# Design review: a nanobody against an alphaproteobacterial toxin

The site on this toxin from Alphaproteobacteria posed a problem of mixed chemistry. Its helices and neighbouring strand placed leucines and aromatic rings close to arginines and acidic side chains, so a binder had to cover nonpolar surface while leaving nearby charges with either water or a partner.

Target sequence: MTKLLRFTPAARADLAGIWNYTARHWDTQQADRYLEEVHGVCLALATGEMVSRPVDLRPGTRKARSGSHMVYVREGADTLDVIRILHQRQDVERHL

Starting nanobody (VHH) sequence: QLQLVESGGGLVQAGGSMRLSCAASGSVSGYEMGWHRQAPGKQRELVAAILSKFLFYDDSVKGRFTISRDNTKNTVYLQMNSLKVEDTAVYYCAREENSVRGIDAYWGQGTQVTVSS

Structure prediction before any mutation:
Amino acid sequence: MTKLLRFTPAARADLAGIWNYTARHWDTQQADRYLEEVHGVCLALATGEMVSRPVDLRPGTRKARSGSHMVYVREGADTLDVIRILHQRQDVERHL
Amino acid sequence: QLQLVESGGGLVQAGGSMRLSCAASGSVSGYEMGWHRQAPGKQRELVAAILSKFLFYDDSVKGRFTISRDNTKNTVYLQMNSLKVEDTAVYYCAREENSVRGIDAYWGQGTQVTVSS
Repeated sequence: MTKLLRFTPAARADLAGIWNYTARHWDTQQADRYLEEVHGVCLALATGEMVSRPVDLRPGTRKARSGSHMVYVREGADTLDVIRILHQRQDVERHL
Repeated sequence: QLQLVESGGGLVQAGGSMRLSCAASGSVSGYEMGWHRQAPGKQRELVAAILSKFLFYDDSVKGRFTISRDNTKNTVYLQMNSLKVEDTAVYYCAREENSVRGIDAYWGQGTQVTVSS
């Protein structure tokens, strides 16, 4: 069963930032490919193909890795809400 | 200078469907593109946006509206189904602002959508 994939405004801003950083430091083709990989992780979570992991001290919030970023989600019965997409070295407590 | 021209608006009965088009004068590949709307007396609000394969929707239109684009035609679309009177607004196409890249938003002139009960 595929859950409905939704993105918070913060997650939208995160994706735009990731695209821009990658395009600036490499090129737009690499930025597109990187975002396609992130999108693939989001879809795999929504279909159940990929299993998320819990986030310590954040009940209901789960995570999965995509490249150098971590995708943070809340999983409902019929929805997958992508909350944030943060670089793996960012301080989770300050950004969640 | 990028120019965006919306078309496809008009009068439609509640429950009906309408498709808006936004023709760009140049390539919009790699940019976040969006549809915004402004009802009388209200602030302009984001309706939908597309970045790469990611689609973003305001909660009020989720499941009823679909954003898409055709990069070979430099055109962005908004398919609007199950229209409600509350959807009445001027709809604007935009290339979205990005302060990190120093990109100001580019806006079309808008197209009126009126949903009658």

All structures and outcomes described here were predicted by computation, and none was measured. Residues are numbered sequentially along each chain, without an antibody numbering scheme. Each variant made one swap in the running best, which at first was the starting design.

## 1. Phe56Leu

Binder Phe56, in CDR2, lay against target Phe7, Arg12 and Leu15 and was swapped for leucine. Relative to the running best, Phe56Leu was predicted to bind far worse. The variant could not be placed reliably on the target. Leucine kept the hydrophobic character, so the missing feature was probably the broad, flat ring.

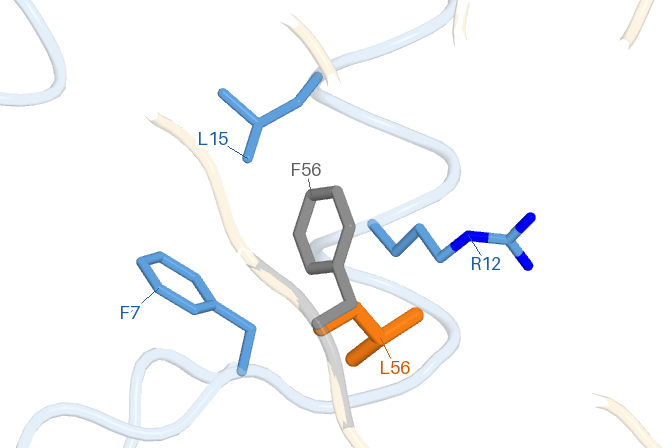
Phe56Leu overlaid on the earlier pose, with the old side chain gray, the new one orange, and target Phe7, Arg12 and Leu15 blue. Dashes in these pictures mark polar contacts in a single prediction; a bond that most other predictions lack is treated as absent in the text.

## 2. Lys53Glu

Lys53Glu reversed the charge of a CDR2 residue that rested on target Glu36 and His39. The variant's computed affinity was far lower than that of the running best. No dependable complex emerged, but repulsion between the new carboxylate and target Glu36 was a plausible cause.

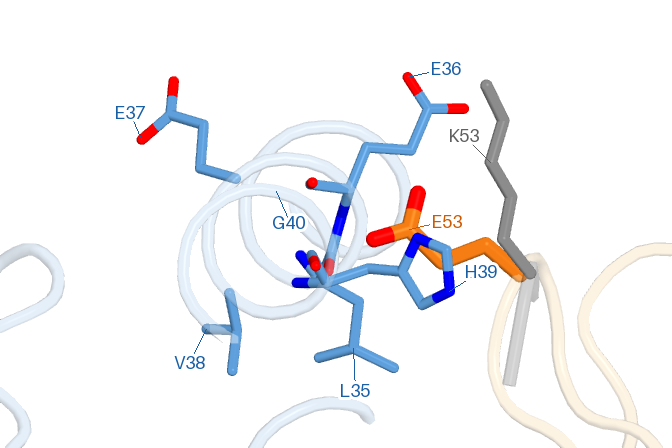
Lys53Glu overlaid on the earlier pose, near target Glu36 and His39.

## 3. Asn98Asp

Binder Asn98, in CDR3, was hydrogen-bonded to target Asn20 before its swap to aspartate. The predicted outcome was essentially no change in affinity, and the swap was not kept. Asp98 preserved the bond and lay against target Asn20, which also gained a hydrogen bond from binder Arg101. A polar group of similar shape apparently served about as well.

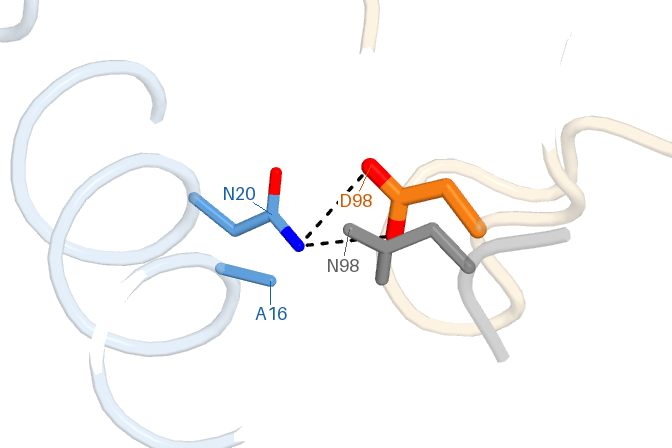
Asn98Asp beside target Ala16 and Asn20.

## 4. Phe54Ser

Binder Phe54, in CDR2, sat among target Phe7, Leu15, Leu35, Val38 and His39 and was replaced by serine. In the model, Phe54Ser pushed binding sharply downward. No trustworthy pose remained, probably because a small hydroxyl side chain could not cover this largely nonpolar patch.

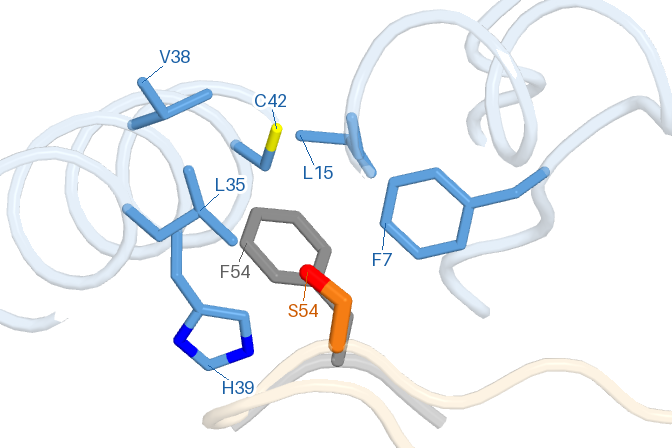
Phe54Ser overlaid on the earlier pose, among target Phe7, Leu15, Leu35, Val38 and His39.

## 5. Leu51Tyr

Leu51Tyr enlarged a CDR2 side chain that touched target Leu15, Ala16, Trp19 and Leu35. Compared with the running best, the variant was expected to bind far more weakly. Its placement was uncertain. The long, rigid phenol may have been too large for a space that accommodated leucine.

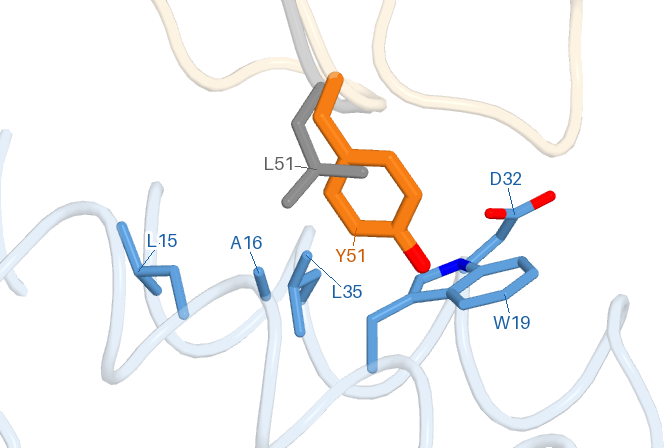
Leu51Tyr overlaid on the earlier pose, with target Leu15, Ala16, Trp19 and Leu35.

## 6. Ala49Trp

Binder Ala49, in CDR2, only grazed target Arg12 and was swapped for tryptophan. Predicted affinity was lower than for the running best.

The indole settled against target Arg12, and binder Tyr31 reached target Trp19. However, binder Glu32 lost its salt bridge to target Arg12, binder Phe56 left target Leu15, and binder Asn98 lost its hydrogen bond to target Asn20. The added bulk seemed to displace interactions worth more than those it made.

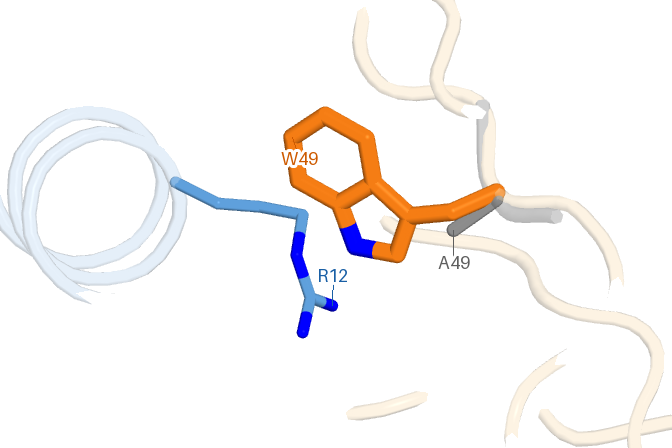
Ala49Trp beside target Arg12.

## 7. Leu51Asp

Leu51Asp put an acid in place of the CDR2 leucine that met target Leu15, Ala16, Trp19 and Leu35. The prediction was a large loss of affinity, with no credible bound arrangement. Aspartate is close to leucine in size, so the likely cost was stripping water from a charge in nonpolar surroundings.

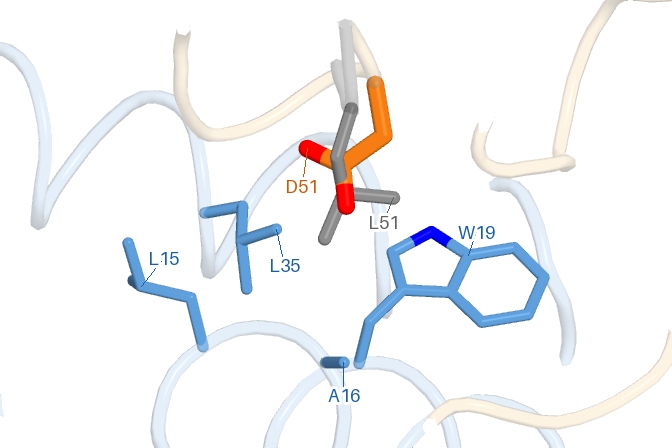
Leu51Asp overlaid on the earlier pose, with target Leu15, Ala16, Trp19 and Leu35.

## 8. Phe54Ile

Phe54Ile substituted a branched aliphatic side chain for the CDR2 ring that contacted target Phe7, Leu15, Leu35, Val38 and His39. The swap pushed modelled binding sharply upward, and this variant became the running best.

Ile54 touched only target Leu35 and His39, and the nanobody shifted. Binder Ser52 traded its contact with target Leu35 for a hydrogen bond to target Asp32, while binder Glu32 and Asp59 settled against target Arg12 and Leu4, respectively. Binder Leu51 left target Trp19, and binder Lys53 lost its packing against target Glu36. The smaller hydrophobe probably let the whole interface seat more favorably, even though it touched less of the target itself.

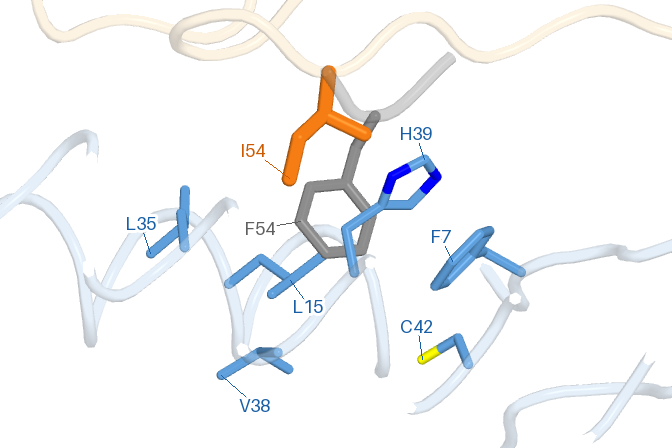
Phe54Ile among target Phe7, Leu15, Leu35, Val38 and His39.

## 9. Gly30Asp

Binder Gly30, in CDR1, just brushed target Trp19 and Asn20 and was swapped for aspartate. Relative to the running best, now carrying Ile54, Gly30Asp was predicted to bind worse. Asp30 leaned on target Trp19, but the packing of binder Glu32 and Asp59 against target Arg12 and Leu4 disappeared. A carboxylate against an indole was probably poor compensation.

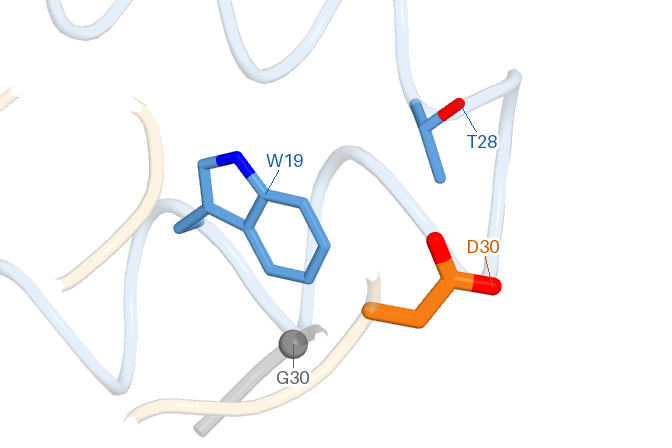
Gly30Asp near target Trp19 and Thr28.

## 10. Phe56Trp

Phe56Trp enlarged the CDR2 ring that lay on target Phe7, Arg12 and Leu15. Computed affinity fell far below that of the running best. Trp56 kept the same partners, while binder Asp59 lost its contact with target Leu4. These contacts did not explain so large a drop, though the indole may have fitted with strain.

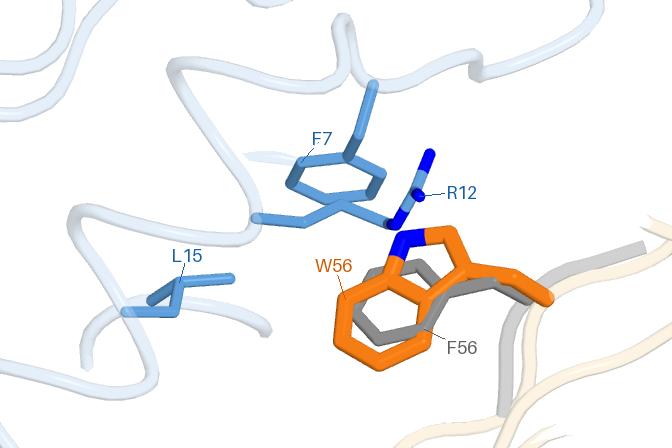
Phe56Trp with target Phe7, Arg12 and Leu15.

## 11. Leu51Tyr

In the Ile54 background, binder Leu51 touched target Leu15, Ala16 and Leu35, and tyrosine was tried here too. The predicted outcome was a large loss of affinity. The variant had no reliable pose, which suggested that the shifted interface still offered no room for a phenol.

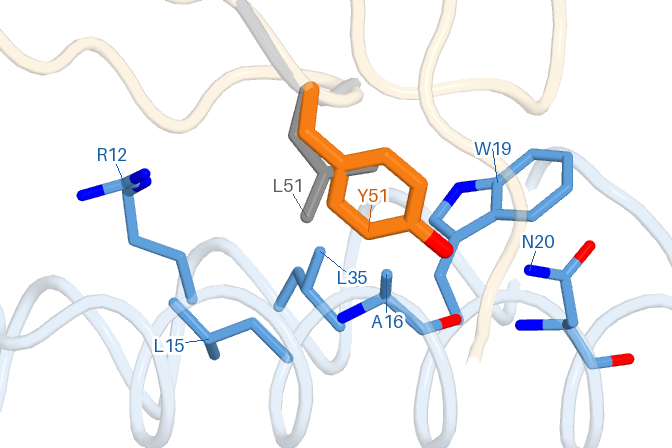
Leu51Tyr overlaid on the earlier pose, near target Leu15, Ala16, Trp19 and Leu35.

## 12. Ser52Leu

Binder Ser52, in CDR2, was hydrogen-bonded to target Asp32 and was replaced by leucine. Ser52Leu drove predicted binding steeply downward.

Leu52 pressed against target Asp32 and Leu35, and the pose moved. Binder Leu46 reached target Arg12, and binder Ile54 reached target Phe7 and Leu15. Meanwhile, binder Leu51 came away from target Leu15 and Ala16, and binder Glu32 lost its packing against target Arg12. Leucine likely both deprived the target's carboxylate of a partner and levered the loop out of place.

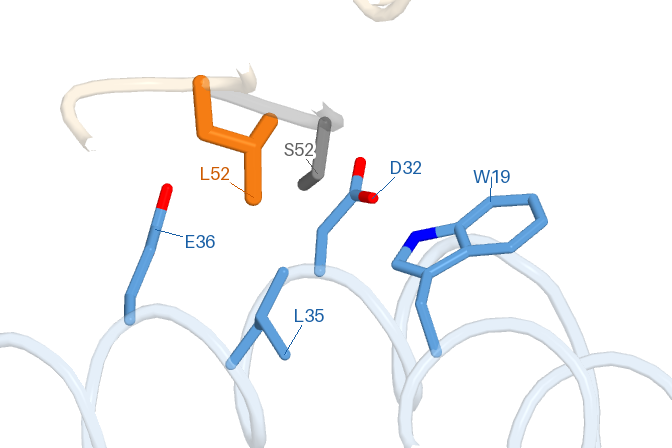
Ser52Leu with target Trp19, Asp32, Leu35 and Glu36.

## 13. Ile54Arg

Binder Ile54, which rested on target Leu35 and His39, was swapped for arginine. Against the running best, Ile54Arg was expected to bind far worse. No convincing complex formed in the model. A long, charged side chain presumably suited this nonpolar patch poorly, in keeping with the serine result.

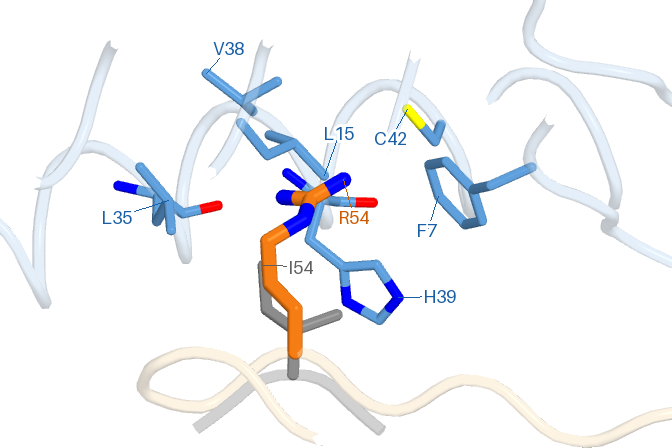
Ile54Arg overlaid on the earlier pose, among target Phe7, Leu15, Leu35 and His39.

## 14. Ile54Pro

Ile54Pro placed a cyclic residue at the same CDR2 contact with target Leu35 and His39. Modelled affinity was far lower than for the running best, and the pose was unresolved. Proline restricts the backbone and lacks an amide hydrogen, so it may have distorted the loop despite being compact and nonpolar.

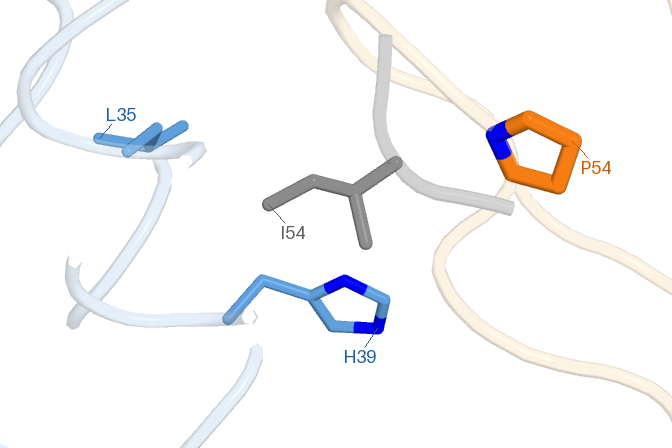
Ile54Pro overlaid on the earlier pose, beside target Leu35 and His39.

## 15. Phe56Tyr

Phe56Tyr added a hydroxyl to the binder ring that met target Phe7, Arg12 and Leu15. The prediction was a severe loss of affinity, with no dependable placement. The hydroxyl may have lacked room or a partner. Together with the leucine and tryptophan variants, this pointed to a close fit around phenylalanine.

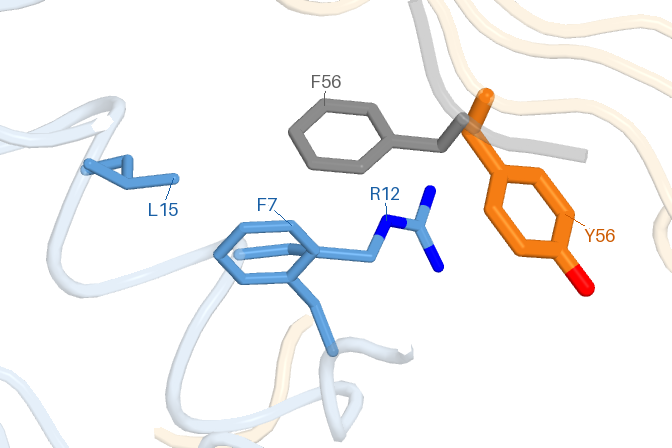
Phe56Tyr overlaid on the earlier pose, with target Phe7, Arg12 and Leu15.

## 16. Ser29Tyr

Binder Ser29, in CDR1, had no consistent contact with the target and was swapped for tyrosine. Ser29Tyr pushed predicted binding upward and joined Ile54 in the running best.

Tyr29 lay against target Trp19 and Thr28 and hydrogen-bonded to target Asp32. Tyrosine probably spanned a gap that serine could not, offering a ring to the indole and a hydroxyl to the acid while leaving the existing contacts in place.

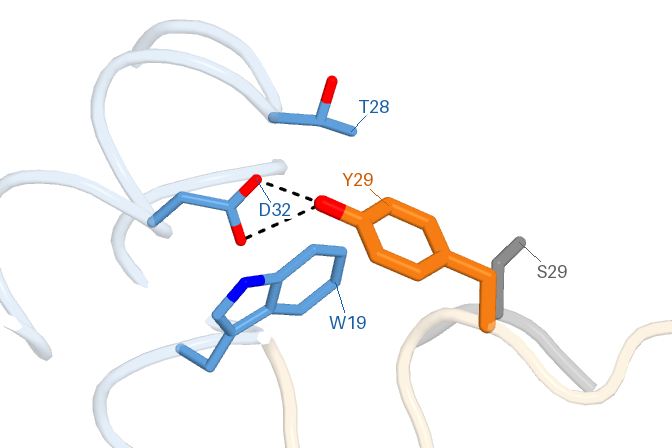
Ser29Tyr with target Trp19, Thr28 and Asp32.

## 17. Asn98Leu

Binder Asn98, by now hydrogen-bonded to the backbone of target Ala13, was replaced by leucine. The computed outcome was a loss of affinity. Leu98 still touched target Ala13, but its side chain could not make that bond. Since aspartate had been tolerated earlier, the position seemed to prefer a polar group.

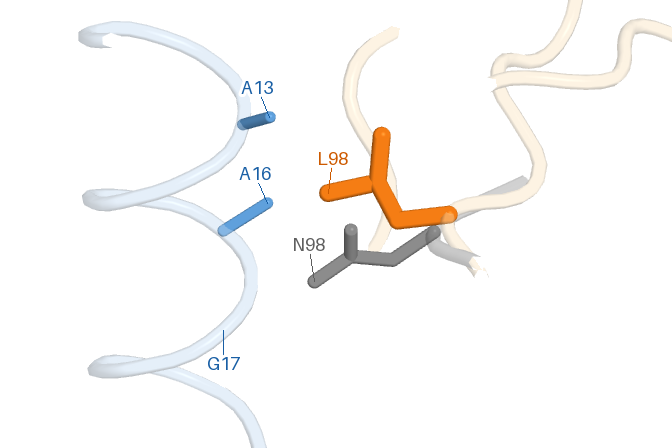
Asn98Leu near target Ala13, Ala16 and Gly17.

## 18. Ile54Phe

With Tyr29 present, Ile54Phe restored the original ring where binder Ile54 touched target Leu35 and His39. The swap sent modelled binding sharply downward.

Phe54 regained target Phe7, Leu15 and Val38, and the nanobody shifted. Target Trp19 gained a hydrogen bond with the backbone of binder Gly30 and a contact with binder Leu51, while binder Ser52 returned to target Leu35. However, binder Tyr29 came off target Trp19 and Thr28, and binder Glu32 lost its packing against target Arg12. The ring apparently imposed a less favorable seating in both backgrounds.

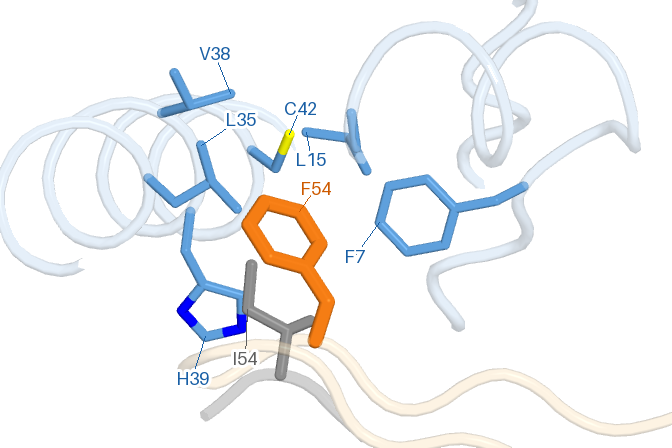
Ile54Phe among target Phe7, Leu15, Leu35, Val38 and His39.

## 19. Lys53His

Binder Lys53, in CDR2, formed a salt bridge with target Glu36 and was swapped for histidine. Relative to the running best, Lys53His was predicted to bind about the same, and lysine stayed. His53 hydrogen-bonded to target Glu36 and touched target Asp32. A salt bridge therefore seemed dispensable if the side chain could still partner the acid.

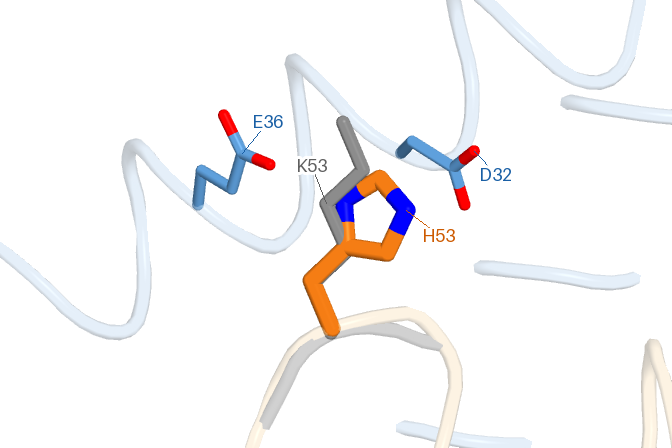
Lys53His beside target Asp32 and Glu36.

## The best design and what the target wants

The overall best design combined Phe54Ile and Ser29Tyr. It was predicted to bind far better than the start, and its interface was modelled with confidence.

Final sequence: QLQLVESGGGLVQAGGSMRLSCAASGSVYGYEMGWHRQAPGKQRELVAAILSKILFYDDSVKGRFTISRDNTKNTVYLQMNSLKVEDTAVYYCAREENSVRGIDAYWGQGTQVTVSS

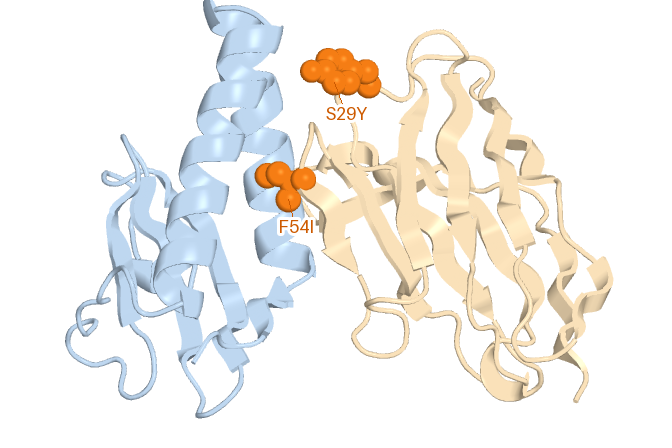
The whole final complex, with the target pale blue, the binder pale orange, and binder Tyr29 and Ile54 as orange spheres.

The predictions favored a closely fitted hydrophobic core in CDR2: binder Leu51 against target Leu15, Ala16 and Leu35, binder Ile54 against target Leu35 and His39, and binder Phe56 against target Phe7, Arg12 and Leu15. Shape seemed to matter more than how much each side chain touched.

Around that core, they favored polar partners for the target's acids: a small hydrogen-bonding residue at binder position 52 for target Asp32, and lysine or histidine at position 53 for target Glu36. Binder Tyr29 extended the interface over target Trp19 and Thr28, and binder position 98 did best when polar. Binder Glu32 and Asp59 formed salt bridges with target Arg12 and Arg6, binder Lys62 met target Leu4 and Leu5, and binder Ile103 touched target Ala13, although no swap tested these positions.

On the binder, the predictions argued against tyrosine or aspartate at 51, against aromatic, polar or proline residues at 54, and against even close relatives of phenylalanine at 56. They also favored keeping acids away from positions 30 and 53, and avoiding bulk at 49 and 52, where new contacts came at the expense of existing ones.